User: What surface does this antibody Fv cover on its target, an HMA domain-containing protein from Gemmatimonadota?

Target: MAEPKECGCHVRPLEPKAVPPDRATVTACLAVWGMGCPNCATRVRNALVGLQGVAATYVSLAPPIASVRYDPASVTESDLIAAVAGAAAGTSHEYWARILL

Starting design: VH: EVQLQESGPSLVKPSQTLSLTCSVTGDSLTSLDISWIRKFPGNKLEYMGYISYGGNTYYHPSLKSRISITRDTSKNQHYLQLSSVTTEDTATYYCANLPRGYWGEGTLVTVSA VL: DIVLTQSPATLSVTPGDSVSLSCRASQSISSLLHWYQQKSHESPRLLIKYATTLVSGIPSRFSGSGSGTDFTLSINSVETEDFGMYFCQQRLELPLTFGGGTKLEIK

Predicted complex (target, then binder):
Amino acid sequence: MAEPKECGCHVRPLEPKAVPPDRATVTACLAVWGMGCPNCATRVRNALVGLQGVAATYVSLAPPIASVRYDPASVTESDLIAAVAGAAAGTSHEYWARILL
Amino acid sequence: EVQLQESGPSLVKPSQTLSLTCSVTGDSLTSLDISWIRKFPGNKLEYMGYISYGGNTYYHPSLKSRISITRDTSKNQHYLQLSSVTTEDTATYYCANLPRGYWGEGTLVTVSA
Amino acid sequence: DIVLTQSPATLSVTPGDSVSLSCRASQSISSLLHWYQQKSHESPRLLIKYATTLVSGIPSRFSGSGSGTDFTLSINSVETEDFGMYFCQQRLELPLTFGGGTKLEIK
Repeated sequence: MAEPKECGCHVRPLEPKAVPPDRATVTACLAVWGMGCPNCATRVRNALVGLQGVAATYVSLAPPIASVRYDPASVTESDLIAAVAGAAAGTSHEYWARILL
Repeated sequence: EVQLQESGPSLVKPSQTLSLTCSVTGDSLTSLDISWIRKFPGNKLEYMGYISYGGNTYYHPSLKSRISITRDTSKNQHYLQLSSVTTEDTATYYCANLPRGYWGEGTLVTVSA
Repeated sequence: DIVLTQSPATLSVTPGDSVSLSCRASQSISSLLHWYQQKSHESPRLLIKYATTLVSGIPSRFSGSGSGTDFTLSINSVETEDFGMYFCQQRLELPLTFGGGTKLEIK
């Protein structure tokens, strides 16, 4: 087994922030580039779930996608894209996203 | 410390394929995203594409019909191929890990009859 | 593609002056902007990450500010080693794009 981290980073999953139960949410699906290992997927997930107004996030490596349920009054699609790009901060990696229709 | 070095021919004839190698040395030999960037005469920089450390690629749409980015992880080398070149492809070519700011020295490729 | 417009194209200064270089994005890119320096015959050197974060090893006279569409690189008390080209790069979406550059030259 390869020594502990393909990318040299260990990442623990964060808990989603509370979204008031009376807020309408929608789901966005994103194509994601640049994830190469489970730590990358967790890092992307954490960046999305850390946004105020995101209720749930699922990130897959194969296919490389993210599913995000969020309050569109609090979070925009541009915020989701920016969060994925920003998740690489402090690493030697790069991530990008595009909204799938 | 990670070091990147581009290599390949400095002169290519029109309609041929430009082939460059990026050799990676140092501590992170198995886990780098490598981007290819070129700088045209006149100081315009163009992002050409990249390959992630997991092997996924992205190509600039204007180049997608002509570009191939590959790697050989056992040799710690990454490869750029650009087919059907014209004089407009004359540029200095860089490989880079953009997040860390690691750039190769760059290699000038002139496309001329 | 996201267009980055840098101004001025050339900035002529005397060592010791303080300067600001502008980069404007064609759409909001949040804070996902990097700044590079490139001197003649050298590779680009990363100065600032994510609009404001100074890269380790870069002199503290460099700083970055802005978010959204308008970004500034500031050099407090320019030194002779600072002359060269400066580029901004957006990192919001593919394809990544660079500004046209600002040449910082001796007056």

Reply: It covers two strand tryptophans, W33 and W96, a helical face around I81 and A85, and loops carrying G34 and E94. Binder residues are marked VH or VL, target residues are unmarked, and numbering runs sequentially along each chain. All structures and binding effects here are computed predictions, not laboratory measurements.

User: What does VH S35H do?

Reply: VH S35, in CDR-H1, has no stable target contact. The mutation is predicted to boost binding greatly, making this mutant the current lead. The histidine hydrogen-bonds to E94 and rests against it and W96, probably filling space that serine cannot reach.

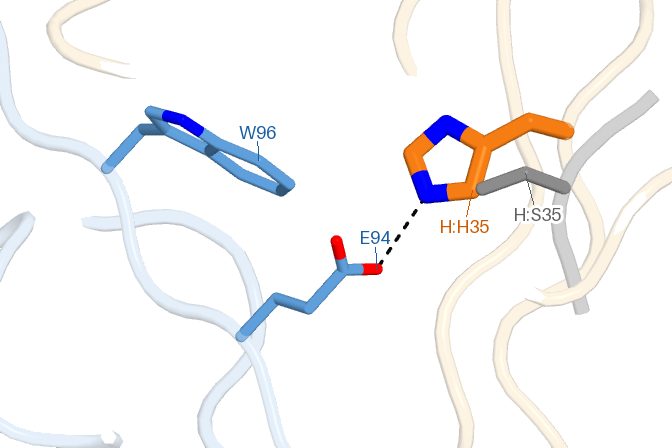
VH S35H beside E94 and W96, with the old side chain gray, the new one orange and target residues blue. These views use one predicted model apiece and draw its polar contacts as dashes; the text follows the consensus of the predictions, so the two can differ.

User: What about VH I34W with VH H35S?

Reply: VH I34 makes no steady contact, while VH H35 engages E94 and W96. Predicted binding diminishes sharply, and no reliable pose emerges. Losing the histidine is a likely cause, though the tryptophan may contribute.

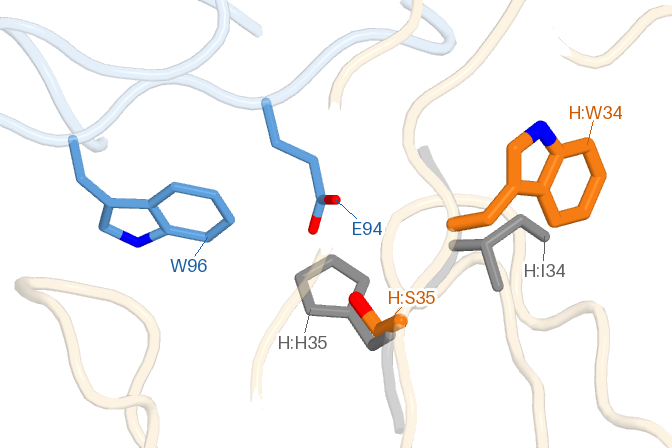
VH I34W and VH H35S overlaid on the earlier pose, with E94 and W96.

User: And VH Y58L with VL L94K?

Reply: VH Y58 lies against W33; VL L94 touches both tryptophans and makes a backbone hydrogen bond to R98. The pair is predicted to diminish binding greatly. The binder's placement becomes uncertain, perhaps because the tryptophans lose nonpolar cover.

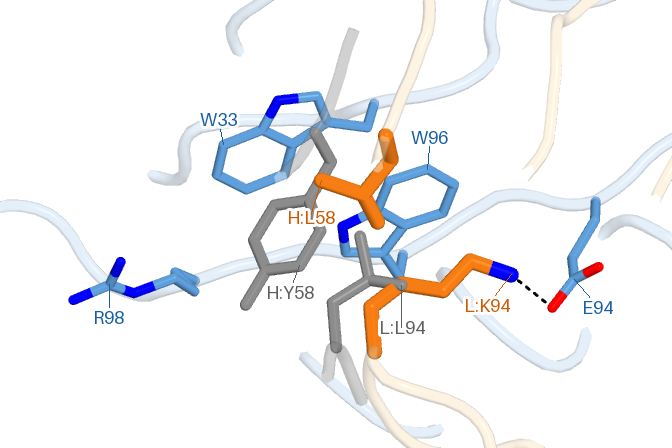
VH Y58L and VL L94K near W33, W96 and R98.

User: How does VH S52K fare?

Reply: VH S52 only grazes G34. Lysine is predicted to diminish binding severely. It presses against G34, while VH Y50 loses its hydrogen bond there, VH Y53 its packing against G36 and VH H35 its packing against W96. The longer side chain seems to crowd its neighbors.

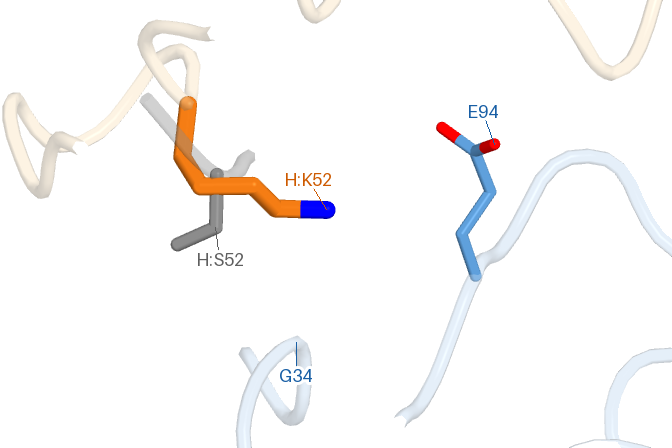
VH S52K with G34 and E94.

User: And VH N56S?

Reply: VH N56 brushes M35. This mutation is predicted to diminish binding. Serine holds no steady contact, though so small a loss hardly explains the result.

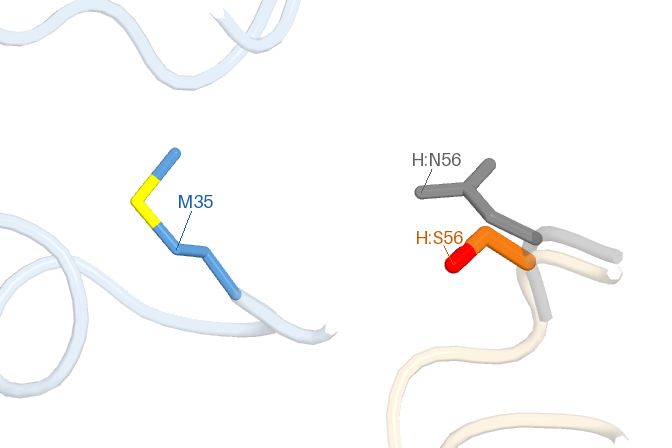
VH N56S beside M35.

User: What happens with VL L32G and VL E93M?

Reply: VL L32 sits against A82 and A85, and VL E93 skims I81 and W96. Together the mutations are predicted to diminish binding greatly, leaving no dependable pose. Glycine may leave the helix uncovered, but neither change is tested alone.

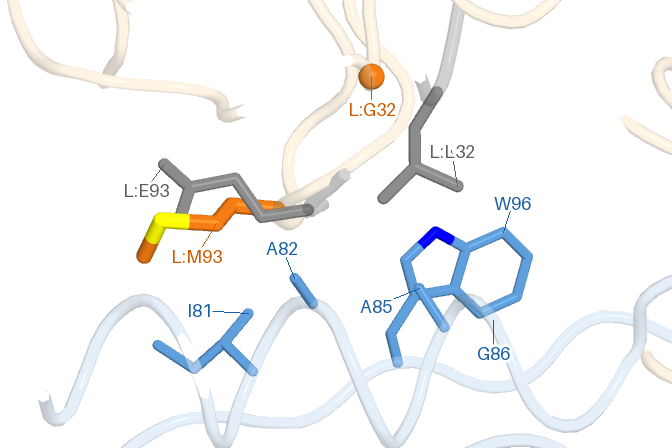
VL L32G and VL E93M near I81, A82, A85 and W96.

User: What about VH P99F?

Reply: VH P99, in CDR-H3, nestles against S92 and E94. Modelled binding diminishes steeply, with no trustworthy placement. Phenylalanine may be too bulky, or the loop may need proline's rigidity.

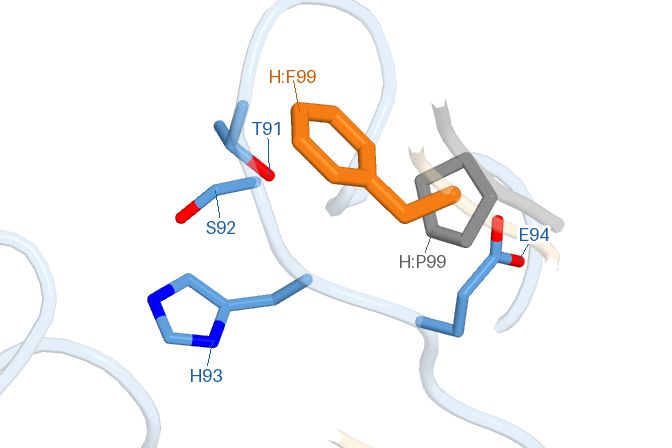
VH P99F beside target residues T91 to E94.

User: And VH G54S with VH L98N?

Reply: VH G54 lightly touches G36, as VH L98 does E94. The pair is predicted to boost binding, and both join the current lead. Serine grazes M35 and G36, asparagine stays marginal to E94, and VL R91 loses a hydrogen bond to the A85 backbone. These contacts do not explain the gain.

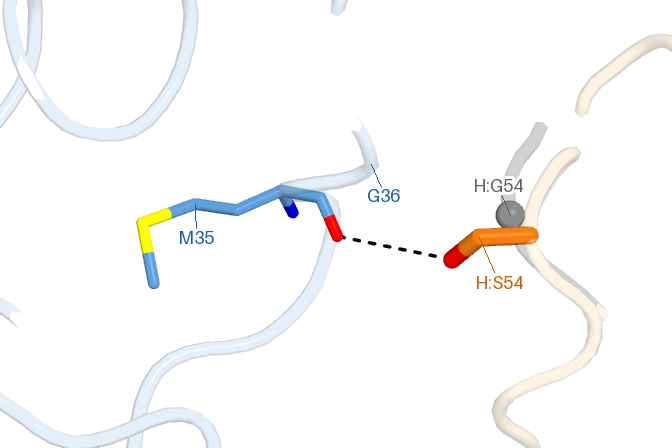
VH G54S with M35 and G36.

User: What do VH D33S and VL L96E do?

Reply: VH D33 lies against E94 despite their like charges, and VL L96 contacts W96. This combination is predicted to diminish binding greatly, and the pose is unresolved. Putting a carboxylate beside W96 may outweigh any relief of repulsion.

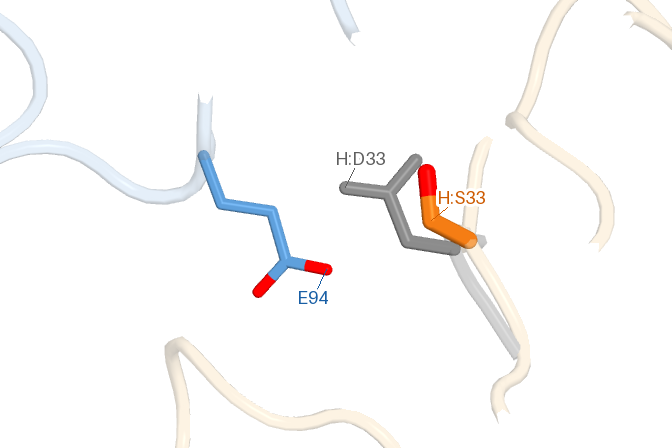
VH D33S overlaid on the earlier pose, beside E94.

User: How about VH R100F with VL S30G?

Reply: In the current lead, VH R100 has no stable contact and VL S30 just reaches A82. Expected binding diminishes markedly. Neither replacement steadily engages the target, and packing is lost from VH D33 and VH H35 to E94 and from VL L32 to A82, suggesting an indirect shift of the loops.

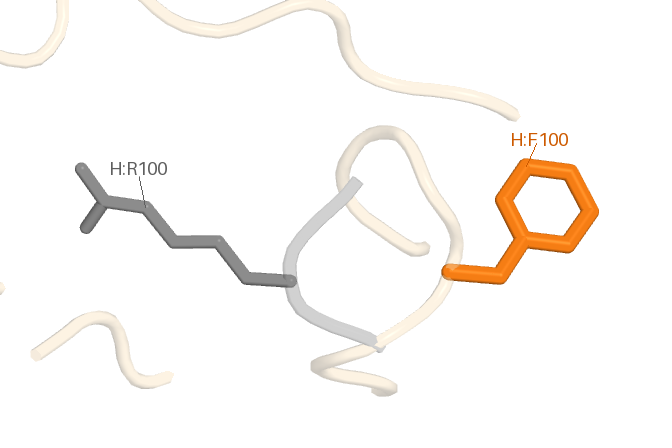
VH R100F, with the old binder overlaid on the new pose.

User: And VH Y53N with VL E93W?

Reply: VH Y53 hydrogen-bonds to the G36 and C37 backbones and leans on G36 and H93; VL E93 skims I81 and W96. The pair is predicted to diminish binding heavily. No convincing pose remains, possibly because the tyrosine anchors that target loop.

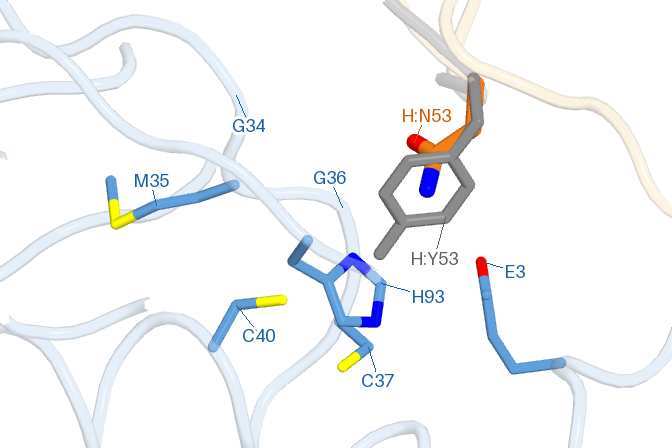
VH Y53N overlaid on the earlier pose, near G36, C37 and H93.

User: What about VH Y50S with VL L92F?

Reply: VH Y50 hydrogen-bonds to the G34 backbone and touches W96, while VL L92 meets I81 and A82. These mutations are predicted to boost binding, so the current lead takes both. Phenylalanine extends the helix contact to S78. VH S50 and VH S52 now rest against W33, and VH N56 gains a backbone hydrogen bond to it, although VH D33 stops packing against E94. Broader helix coverage, a resettled CDR-H2 or both could be responsible.

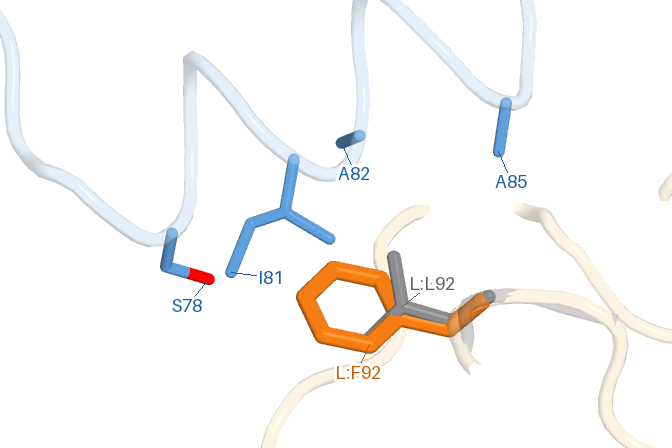
VL L92F with S78, I81, A82 and A85.

User: And VH Y53N paired with VL L94M?

Reply: VH Y53 now contacts G36, C40 and H93 and bonds to the G36 backbone; VL L94 spans both tryptophans. Predicted binding diminishes greatly. Asparagine only brushes G34, G36 and H93, and methionine keeps W96 but loses W33. Either loss could matter.

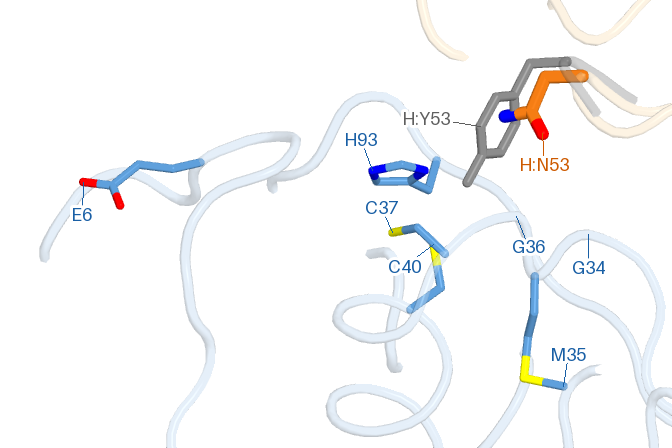
VH Y53N near G34, G36, C40 and H93.

User: What does VL F92Y do?

Reply: VL F92 covers S78, I81 and A82. Predicted binding is essentially unchanged, so the current lead keeps phenylalanine. Tyrosine retains I81 and A82 and hydrogen-bonds to the side chain and backbone of S78, perhaps only repaying the cost of taking its hydroxyl out of water.

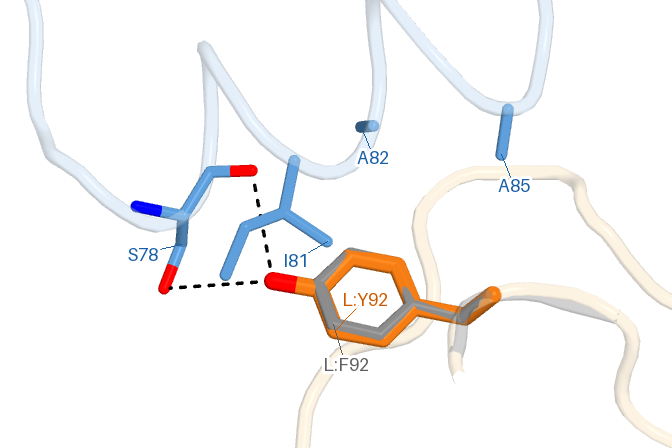
VL F92Y with S78, I81, A82 and A85.

User: And VH S52G with VH N56K?

Reply: VH S52 rests against W33, and VH N56 makes a backbone hydrogen bond to it. The pair is predicted to diminish binding sharply. Both replacements merely graze W33, which suggests that CDR-H2 loses its close fit.

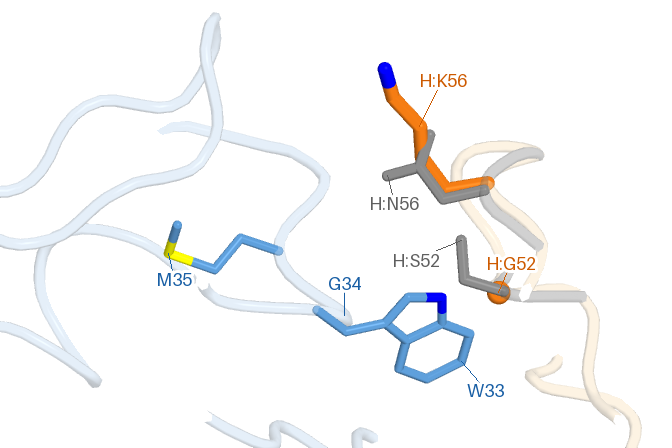
VH S52G and VH N56K near W33, G34 and M35.

User: Which design comes out best overall?

Reply: The one carrying VH S35H, VH Y50S, VH G54S, VH L98N and VL L92F. Together these are predicted to boost binding greatly over the start, with a confidently modelled interface.

Final design: VH: EVQLQESGPSLVKPSQTLSLTCSVTGDSLTSLDIHWIRKFPGNKLEYMGSISYSGNTYYHPSLKSRISITRDTSKNQHYLQLSSVTTEDTATYYCANNPRGYWGEGTLVTVSA VL: DIVLTQSPATLSVTPGDSVSLSCRASQSISSLLHWYQQKSHESPRLLIKYATTLVSGIPSRFSGSGSGTDFTLSINSVETEDFGMYFCQQRFELPLTFGGGTKLEIK

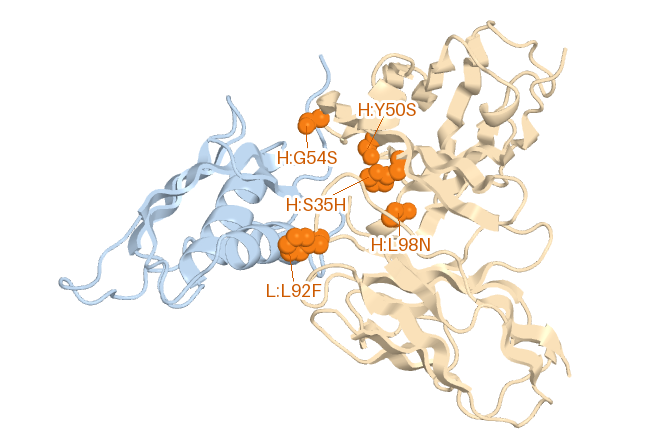
The final complex, with the target pale blue, the binder pale orange and changed side chains as orange spheres.

User: What does this target want from a binder?

Reply: The predictions favor polar partners for E94: histidine at VH 35, the only gain traced to a single mutation, alongside the salt bridge from VL R91. Around W33 and W96 they favor nonpolar cover from VH Y58, VL L94 and VL L96. The helix suits leucine at VL 32 and an aromatic ring at VL 92. In CDR-H2 they favor serines at VH 50 and VH 52, tyrosine at VH 53 and asparagine at VH 56, and in CDR-H3, proline at VH 99.

They disfavor new charges beside the tryptophans, bulk at VH 52 or VH 99, and trimming the side chains that cover the helix or the G36 loop. Many of these preferences rest on paired mutations, so each position's share remains uncertain.